# Fitting a minibinder to the helical surface of Cro

The regulatory protein Cro from Pseudomonadota poses a problem of mixed chemistry. At the site considered here, nonpolar side chains lie among serines, lysines and exposed backbone groups. A binder has to cover the greasy parts while leaving the polar groups with partners, either its own or water.

Target sequence: MLKSDVKKYYGSFVKAAQALGVSPSAISQWGDVIPEKQAYRLENLTRGKLSVDLSLYSKDSDISASATE

Starting design, an 85-residue minibinder: WLPVDLSGFSPEEQYFLRRWIMVARRIVGIYKKREGLTDDMYDDAVEYMANVYIEKLYRDPRIMRKSDAQLYRAISRHIARIFSQ

Predicted complex (target, then binder):
Amino acid sequence: MLKSDVKKYYGSFVKAAQALGVSPSAISQWGDVIPEKQAYRLENLTRGKLSVDLSLYSKDSDISASATE
Amino acid sequence: WLPVDLSGFSPEEQYFLRRWIMVARRIVGIYKKREGLTDDMYDDAVEYMANVYIEKLYRDPRIMRKSDAQLYRAISRHIARIFSQ
């Protein structure tokens, strides 16, 4: 799940933070691919309107994956 | 440099909204420094607050009668709630 998709759905990262019950500071630290746990939470909260793309969360596919993989 | 377009408002309303946006920028800036927010999150929070108070003005223009102290207190409390999640 991309951080940009979350913003498109909620219109604001402040609104996304409110929906997840986290601070905007926590969202500020997200990369382009959001943490997997938060992606599953958002899929549930949005009833599938946002969906988890498992290909983004392979064991080697975090921020550093393109440098080694 | 305003996060939102004010051209649909009267000059008096635009003056009021510029004041609210400037206050919001100052206060969100305090949280940006203390919590290490990215520029993107700072801009998002300022835009969010600007849109909140544009809607409030649209619903009740009497908010333009607030004093500077009332304005600062109201904005400060709202931003504090946002960051206290």
């Amino acid at each position: 799940m991309l951080k940009s998709d979350v913003k498109k759905y909620y219109g604001s990262f402040v609104k996304a933070a409110q929906a997840l019950g986290v601070s905007p500071s926590a969202i500020s630290q997200w990369g382009d691919v959001i943490p997997e746990k938060q992606a599953y939470r958002l899929e549930n909260l949005t009833r599938g309107k946002l969906s988890v793309d498992l290909s983004l969360y392979s064991k080697d596919s975090d921020i550093s994956a393109s440098a080694t993989e | 440099w305003l996060p939102v377009d004010l051209s649909g408002f009267s000059p008096e309303e635009q003056y009021f909204l510029r004041r609210w946006i400037m206050v919001a920028r100052r206060i969100v800036g305090i949280y940006k420094k203390r919590e290490g927010l990215t520029d993107d999150m700072y801009d998002d929070a300022v835009e969010y607050m600007a849109n909140v108070y544009i809607e409030k003005l649209y619903r009740d223009p009497r908010i333009m009668r607030k004093s500077d102290a009332q304005l600062y207190r109201a904005i400060s409390r709202h931003i504090a709630r946002i960051f206290s999640q």

All structures and shifts in binding described here are computed, not measured. Each variant is built from and compared with the reference, meaning the best design so far.

At the start, the binder's second helix sets Met41, Asp44 and Tyr48 against the target. The end of its first helix and the following loop meet target Ser25 and Ser28, while its fourth helix and tail lie around target Pro24.

## The second and fourth helices

Changing binder Tyr48 to Leu has a strongly detrimental effect on predicted affinity. In the reference, this second-helix tyrosine rests against target Val14 and Lys15, whereas the leucine variant has no reliably modelled position on the target. A broad ring can cover both a valine and the hydrocarbon stem of a lysine, and leucine probably lacks the reach.

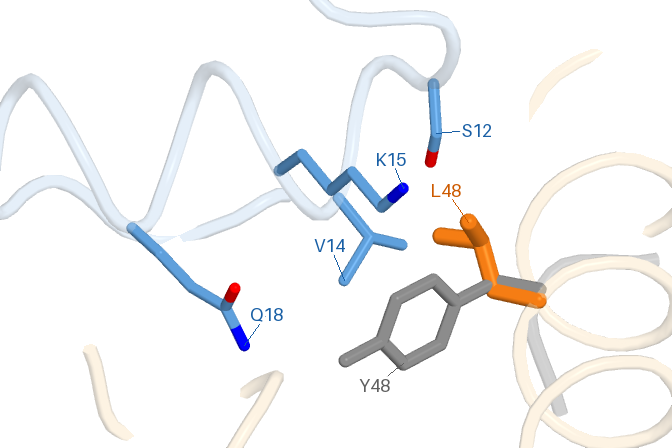
Binder Tyr48 to Leu, overlaid on the reference pose, with the old side chain in gray, the new one in orange and target Ser12, Val14, Lys15 and Gln18 in blue. The close-ups each come from a single predicted structure, whose polar contacts are dashed; the text goes by what most predictions agree on, which may be fewer bonds.

Binder Ile82 to Asn is predicted to weaken affinity greatly. The isoleucine extends from the fourth helix to target Val14 and Pro24, and with asparagine no convincing complex emerges. The likely cost is that of placing an amide against nonpolar side chains that cannot hydrogen-bond to it.

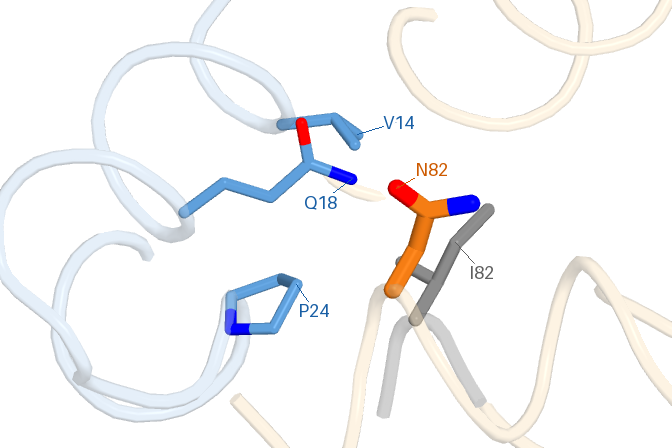
Binder Ile82 to Asn, overlaid on the reference pose beside target Val14, Gln18 and Pro24.

For the modelled complex, binder Glu35 to Lys with Asp44 to Arg is a sharply affinity-reducing pair. Glu35, in the first helix, originally touches target Ser25. Asp44 forms a salt bridge with target Lys7, lies against Ser12 and Phe13, and hydrogen-bonds to Ser12 and the backbone of Phe13 and Val14. The variant cannot be placed with confidence. Arginine seems poorly suited to this cluster of positive charge and hydrogen-bond donors, although the two charge reversals are not tested separately.

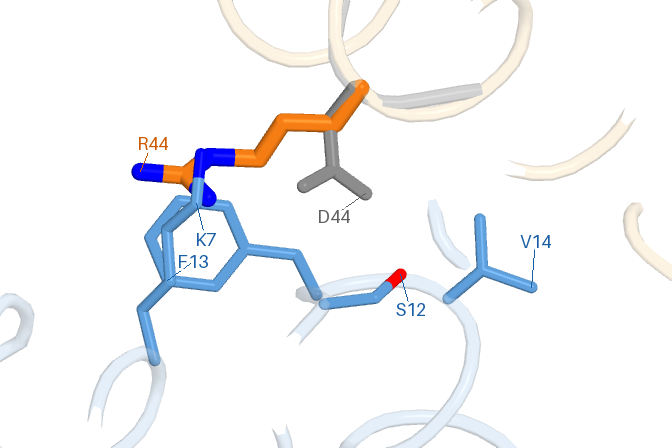
Binder Asp44 to Arg, overlaid on the reference pose near target Lys7, Ser12, Phe13 and Val14.

## Behind the contact face

The expected effect of binder Trp20 to Val on affinity is beneficial, and this variant becomes the reference. Neither side chain makes a steady contact with the target from this first-helix position, so the contacts do not explain the gain.

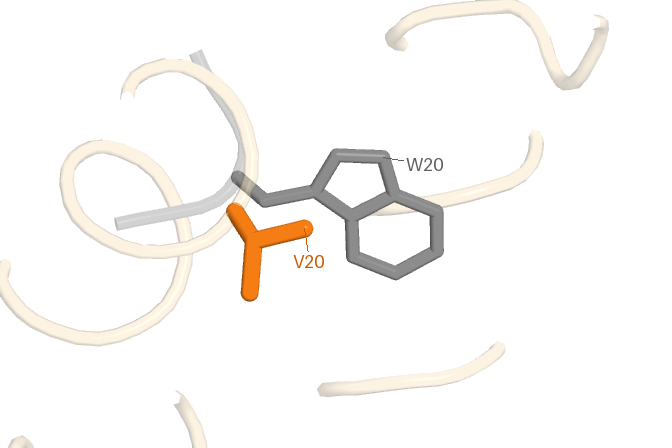
Binder Trp20 to Val, with no target residue close enough to be drawn.

## Around target Pro24 and Val14

Binder Phe83 to Ile severely weakens computed affinity. The phenylalanine, in the fourth helix, lies on target Pro24, and its replacement leaves the binding arrangement uncertain. Aromatic faces often stack well against proline rings, a fit that a branched aliphatic side chain may be unable to copy.

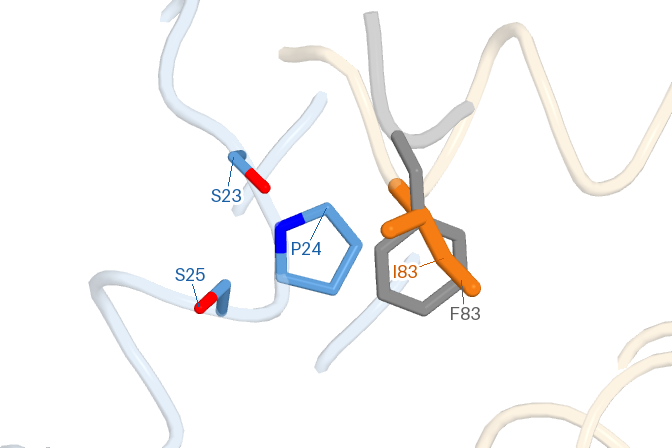
Binder Phe83 to Ile, overlaid on the reference pose beside target Ser23, Pro24 and Ser25.

Binder Asp44 to Ala is predicted to be a strongly affinity-reducing change. Alanine has no group that can pair with target Lys7 or accept hydrogen bonds from target Ser12 and the adjoining backbone, and no dependable complex results. Since alanine adds neither bulk nor positive charge, losing the carboxylate appears to be costly in itself.

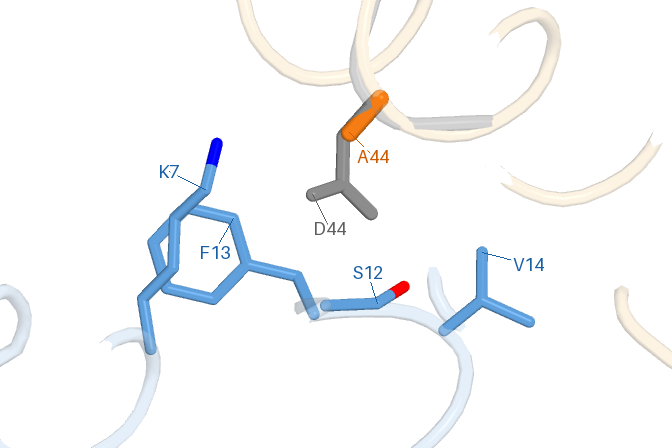
Binder Asp44 to Ala, overlaid on the reference pose near target Lys7, Ser12, Phe13 and Val14.

Together, binder Tyr48 to Asp and Met49 to Ile have a highly detrimental effect on modelled affinity. The ring that covers target Val14 and Lys15 is gone, and the binder's placement becomes doubtful. Aspartate might in principle attract the lysine, but it offers little to the valine. Binder Met49 has no steady target contact, though changing it could contribute through the binder's own fold.

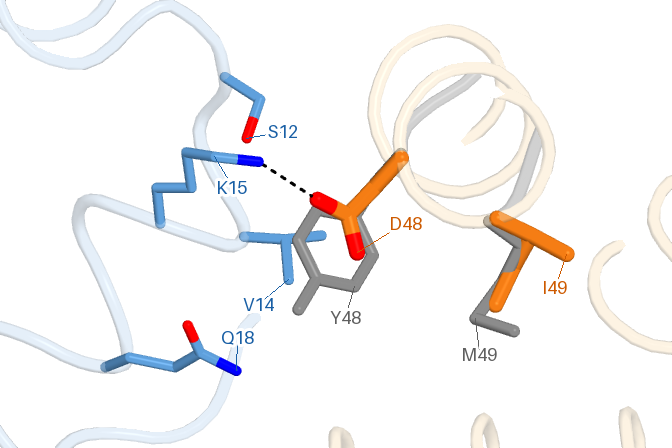
Binder Tyr48 to Asp and Met49 to Ile, with target Ser12, Val14, Lys15 and Gln18.

## Facing target Phe13 and Ser28

Binder Glu35 to Leu with Met41 to Gly is expected to weaken affinity greatly. In the reference, Glu35 meets target Ser25, and Met41 spans target Phe13, Pro24 and Ser28. The variant yields no trustworthy arrangement. Glycine removes a nonpolar side chain and tends to loosen helices, either of which could matter, but its share of the loss is not isolated.

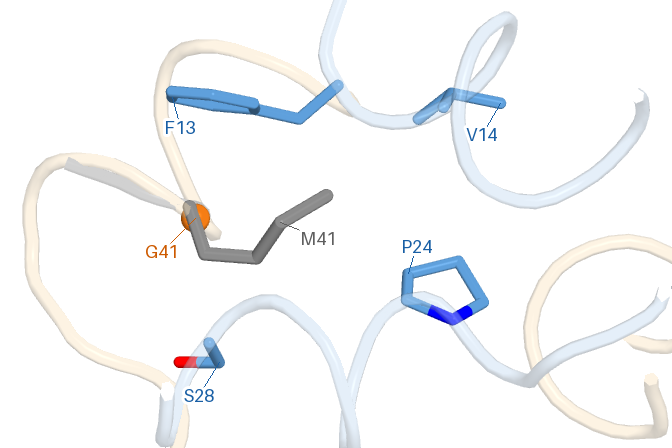
Binder Met41 to Gly, overlaid on the reference pose among target Phe13, Val14, Pro24 and Ser28.

Binder Asp40 to Pro with Asp44 to Asn is computed to be a steeply affinity-reducing combination. Asp40 only grazes target Phe13, whereas Asp44 holds the polar network around target Lys7 and Ser12. The new contacts cannot be reliably assigned. Proline could alter the backbone of the second helix, and asparagine removes the charge that pairs with the lysine, so either may contribute.

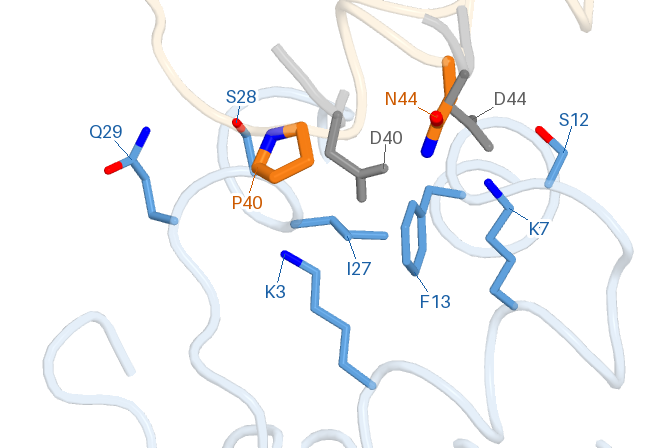
Binder Asp40 to Pro and Asp44 to Asn, overlaid on the reference pose near target residues including Lys3, Lys7, Ser12, Phe13 and Ser28.

The predicted effect of binder Met41 to Thr on affinity is strongly detrimental. Threonine keeps contact with target Pro24 and Ser28 and adds a hydrogen bond to that serine, but no longer reaches target Phe13. A new hydrogen bond need not be a net gain: here it may fail to repay the cost of pulling a hydroxyl out of water into largely nonpolar surroundings.

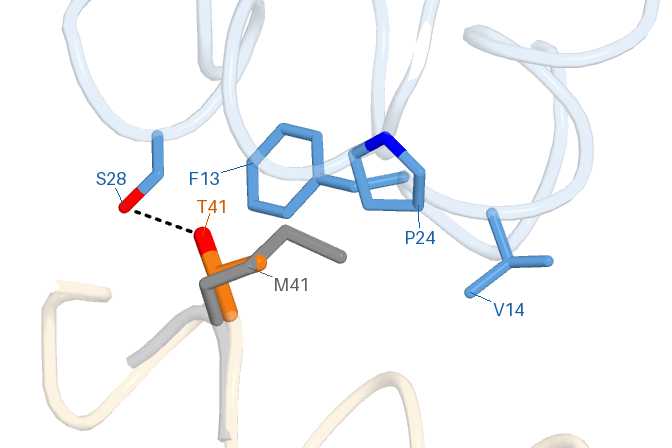
Binder Met41 to Thr, with target Phe13, Val14, Pro24 and Ser28.

## Along the target from Val22 to Ser28

Binder Gln85 to Leu weakens predicted affinity. Both versions of this terminal residue lie against target Val22 and Ser23, so the contacts offer no clear explanation. A polar side chain may simply be more comfortable at the end of the chain.

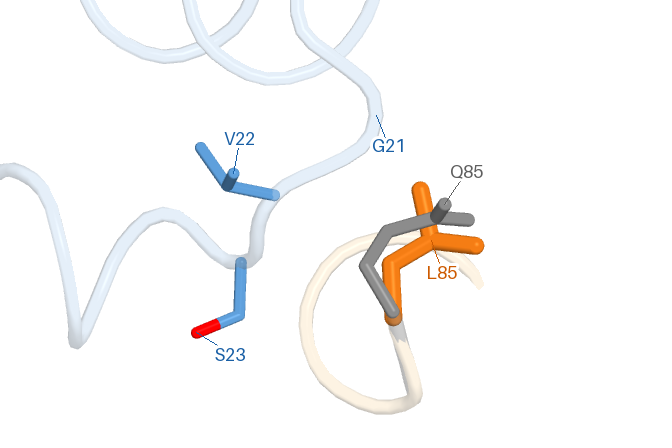
Binder Gln85 to Leu, with target Gly21, Val22 and Ser23.

In the modelled complex, binder Met41 to Arg is a severely affinity-reducing change. Methionine fits against target Phe13, Pro24 and Ser28, while the arginine variant finds no well-defined position. Its long, charged side chain is presumably hard to bury here, in keeping with the poor showing of polar threonine.

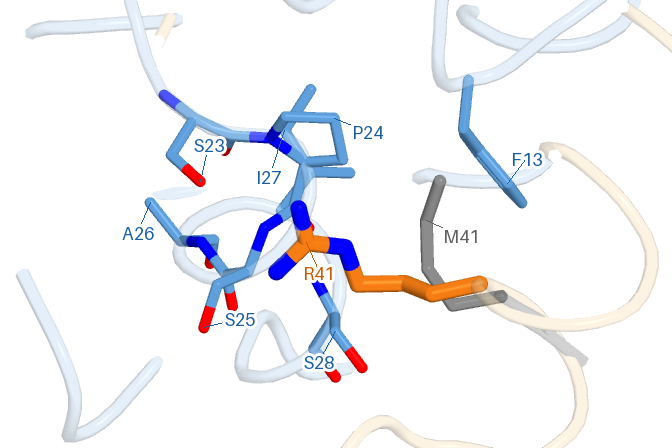
Binder Met41 to Arg, overlaid on the reference pose near target Phe13 and the stretch from Ser23 to Ser28.

The effect of binder Phe83 to Tyr on computed affinity is highly detrimental. The change adds only a hydroxyl to the ring that sits on target Pro24, yet the complex is no longer confidently modelled. That hydroxyl may lack room or a partner, either at the interface or within the binder. Taken with the isoleucine result, this suggests a need for phenylalanine's particular shape and nonpolar tip.

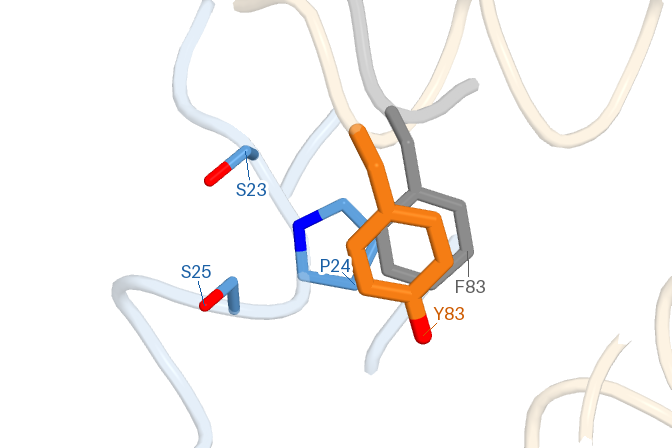
Binder Phe83 to Tyr, with target Ser23, Pro24 and Ser25.

## The early turns of the second helix

Binder Asp40 to Val is expected to leave affinity about as it is, and the change is not carried forward. Valine settles against target Phe13, which the aspartate merely brushes. Added nonpolar contact does not automatically make a better design.

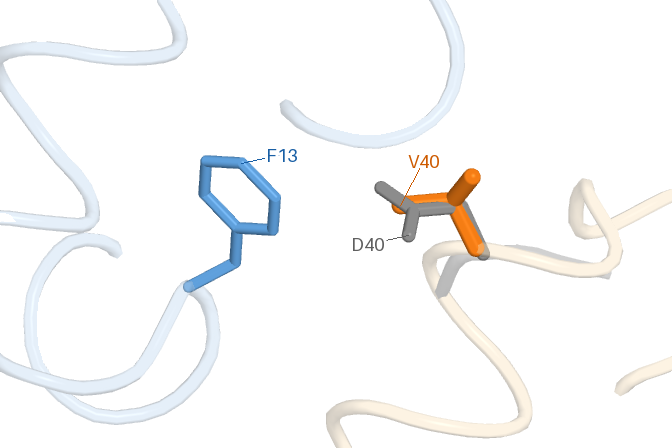
Binder Asp40 to Val, beside target Phe13.

Binder Asp44 to Glu with Ala45 to Leu is predicted to be affinity-reducing. Glutamate keeps the salt bridge to target Lys7 and the hydrogen bonds to the backbone of Phe13 and Val14, but loses the one to Ser12. Leucine presses on target Val14 and Pro24, where alanine scarcely reaches Val14.

Other contacts shift too. Binder Glu35 gains a backbone hydrogen bond with target Ser25, binder Leu37 reaches target Pro24, and binder Thr38 trades a hydrogen bond to target Ser28 for packing against it. Binder Met41 and Tyr48 lose touch with target Ser28 and Lys15, respectively. The larger side chains may together displace the helix, while the retained carboxylate could explain why the loss is milder than with the other Asp44 replacements.

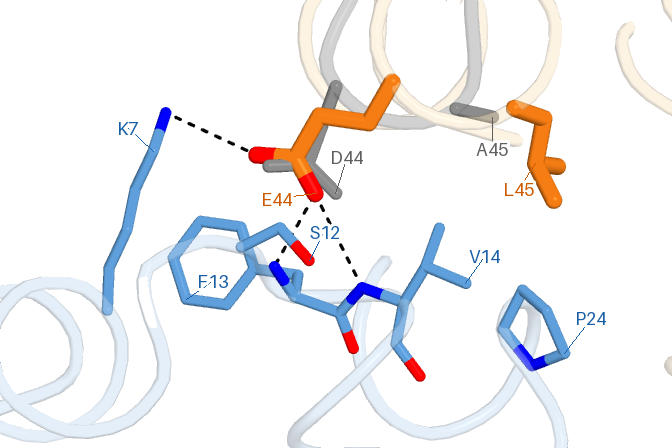
Binder Asp44 to Glu and Ala45 to Leu, with target Lys7, Ser12, Phe13, Val14 and Pro24.

On its own, binder Asp44 to Asn has a strongly detrimental effect on predicted affinity. Asparagine nearly matches aspartate in shape, but no credible complex forms in the prediction. A neutral amide cannot make the salt bridge to target Lys7, and it swaps an accepting oxygen for a donor near the backbone NH groups of target Phe13 and Val14. The site therefore seems to need the carboxylate itself.

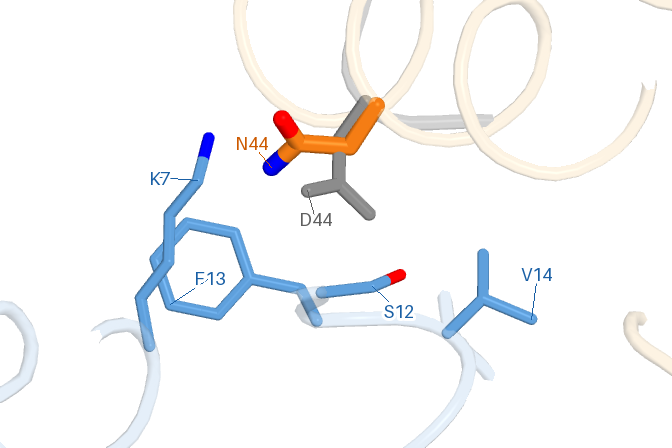
Binder Asp44 to Asn, overlaid on the reference pose near target Lys7, Ser12, Phe13 and Val14.

Binder Met41 to Val greatly improves modelled affinity and joins Val20 in the reference. Valine gives up target Phe13, keeps Pro24 and Ser28, and newly touches Ile27. Nearby, binder Thr38 now packs against target Ser28, while binder Asp40 rests on target Phe13 and forms a salt bridge with target Lys3.

A compact side chain plausibly lets this end of the helix sit closer to the target. Threonine has almost the same shape yet fares far worse than methionine, which suggests that the smaller size helps only if the side chain stays nonpolar.

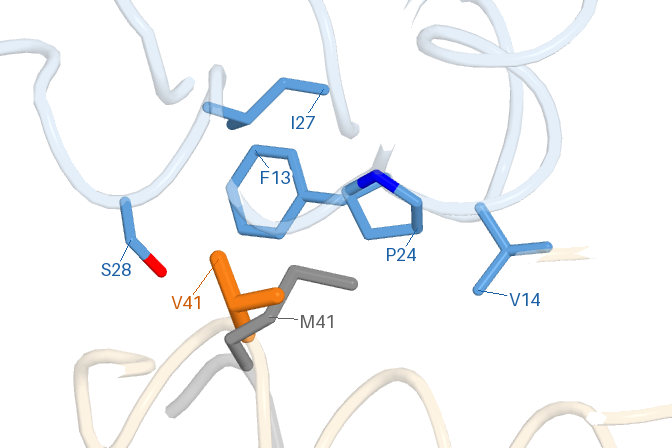
Binder Met41 to Val, with target Phe13, Val14, Pro24, Ile27 and Ser28.

## The amino terminus and first helix

For the binder in complex with the target, Trp1 to Asn with Val28 to Leu is predicted to be affinity-enhancing, and both changes are kept. Binder position 1 lies in a loop and position 28 in the first helix, and neither has a steady target contact before or after. The contacts do not account for the gain, and neither change can be credited alone.

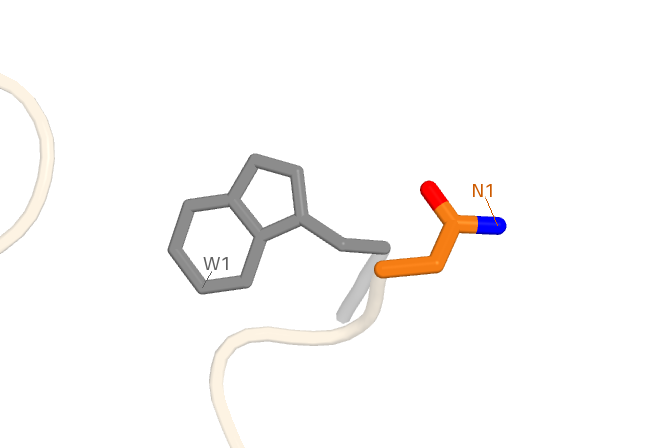
Binder Trp1 to Asn, with no target residue close enough to be drawn.

## What the Cro surface asks of a binder

The best design overall carries Trp1 to Asn, Trp20 to Val, Val28 to Leu and Met41 to Val. It is predicted to bind far better than the start, and its interface is modelled with confidence.

Final sequence: NLPVDLSGFSPEEQYFLRRVIMVARRILGIYKKREGLTDDVYDDAVEYMANVYIEKLYRDPRIMRKSDAQLYRAISRHIARIFSQ

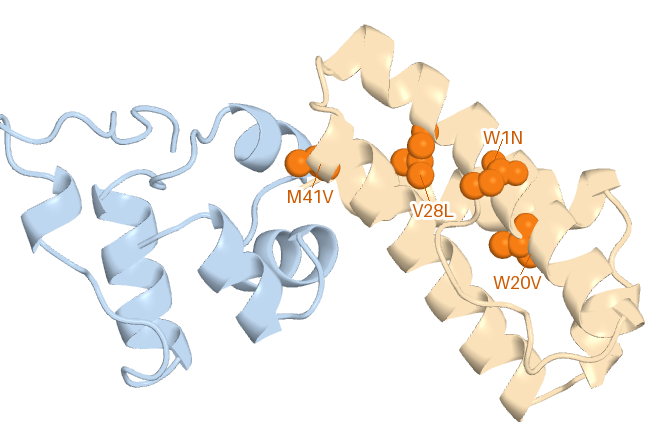
The whole final complex, with the target in pale blue, the binder in pale orange and the side chains that differ from the start as orange spheres.

The predictions favor a charged anchor beside closely fitted nonpolar side chains. The anchor is binder Asp44, whose carboxylate engages target Lys7, Ser12 and the backbone of Phe13 and Val14. Binder position 41 does best with a compact, nonpolar valine against target Pro24, Ile27 and Ser28. The binder also benefits from aromatic Tyr48 over target Val14 and Lys15, aliphatic Ile82 between target Val14 and Pro24, and the plain ring of Phe83 on target Pro24.

Around these, binder Leu37 covers target Ser25, Thr38 hydrogen-bonds to target Ser28, and Gln85 is preferred to leucine beside target Val22. Binder Asp40 pairs with target Lys3 once Val41 is present, although valine serves about as well at position 40 alongside Met41. Changes away from the contact face can also improve predicted binding.

The predictions argue against removing or reversing the charge at binder position 44, enlarging positions 44 and 45 together, placing polar side chains at 41 or 82, and replacing the rings at 48 and 83, even with as close a relative as tyrosine for Phe83.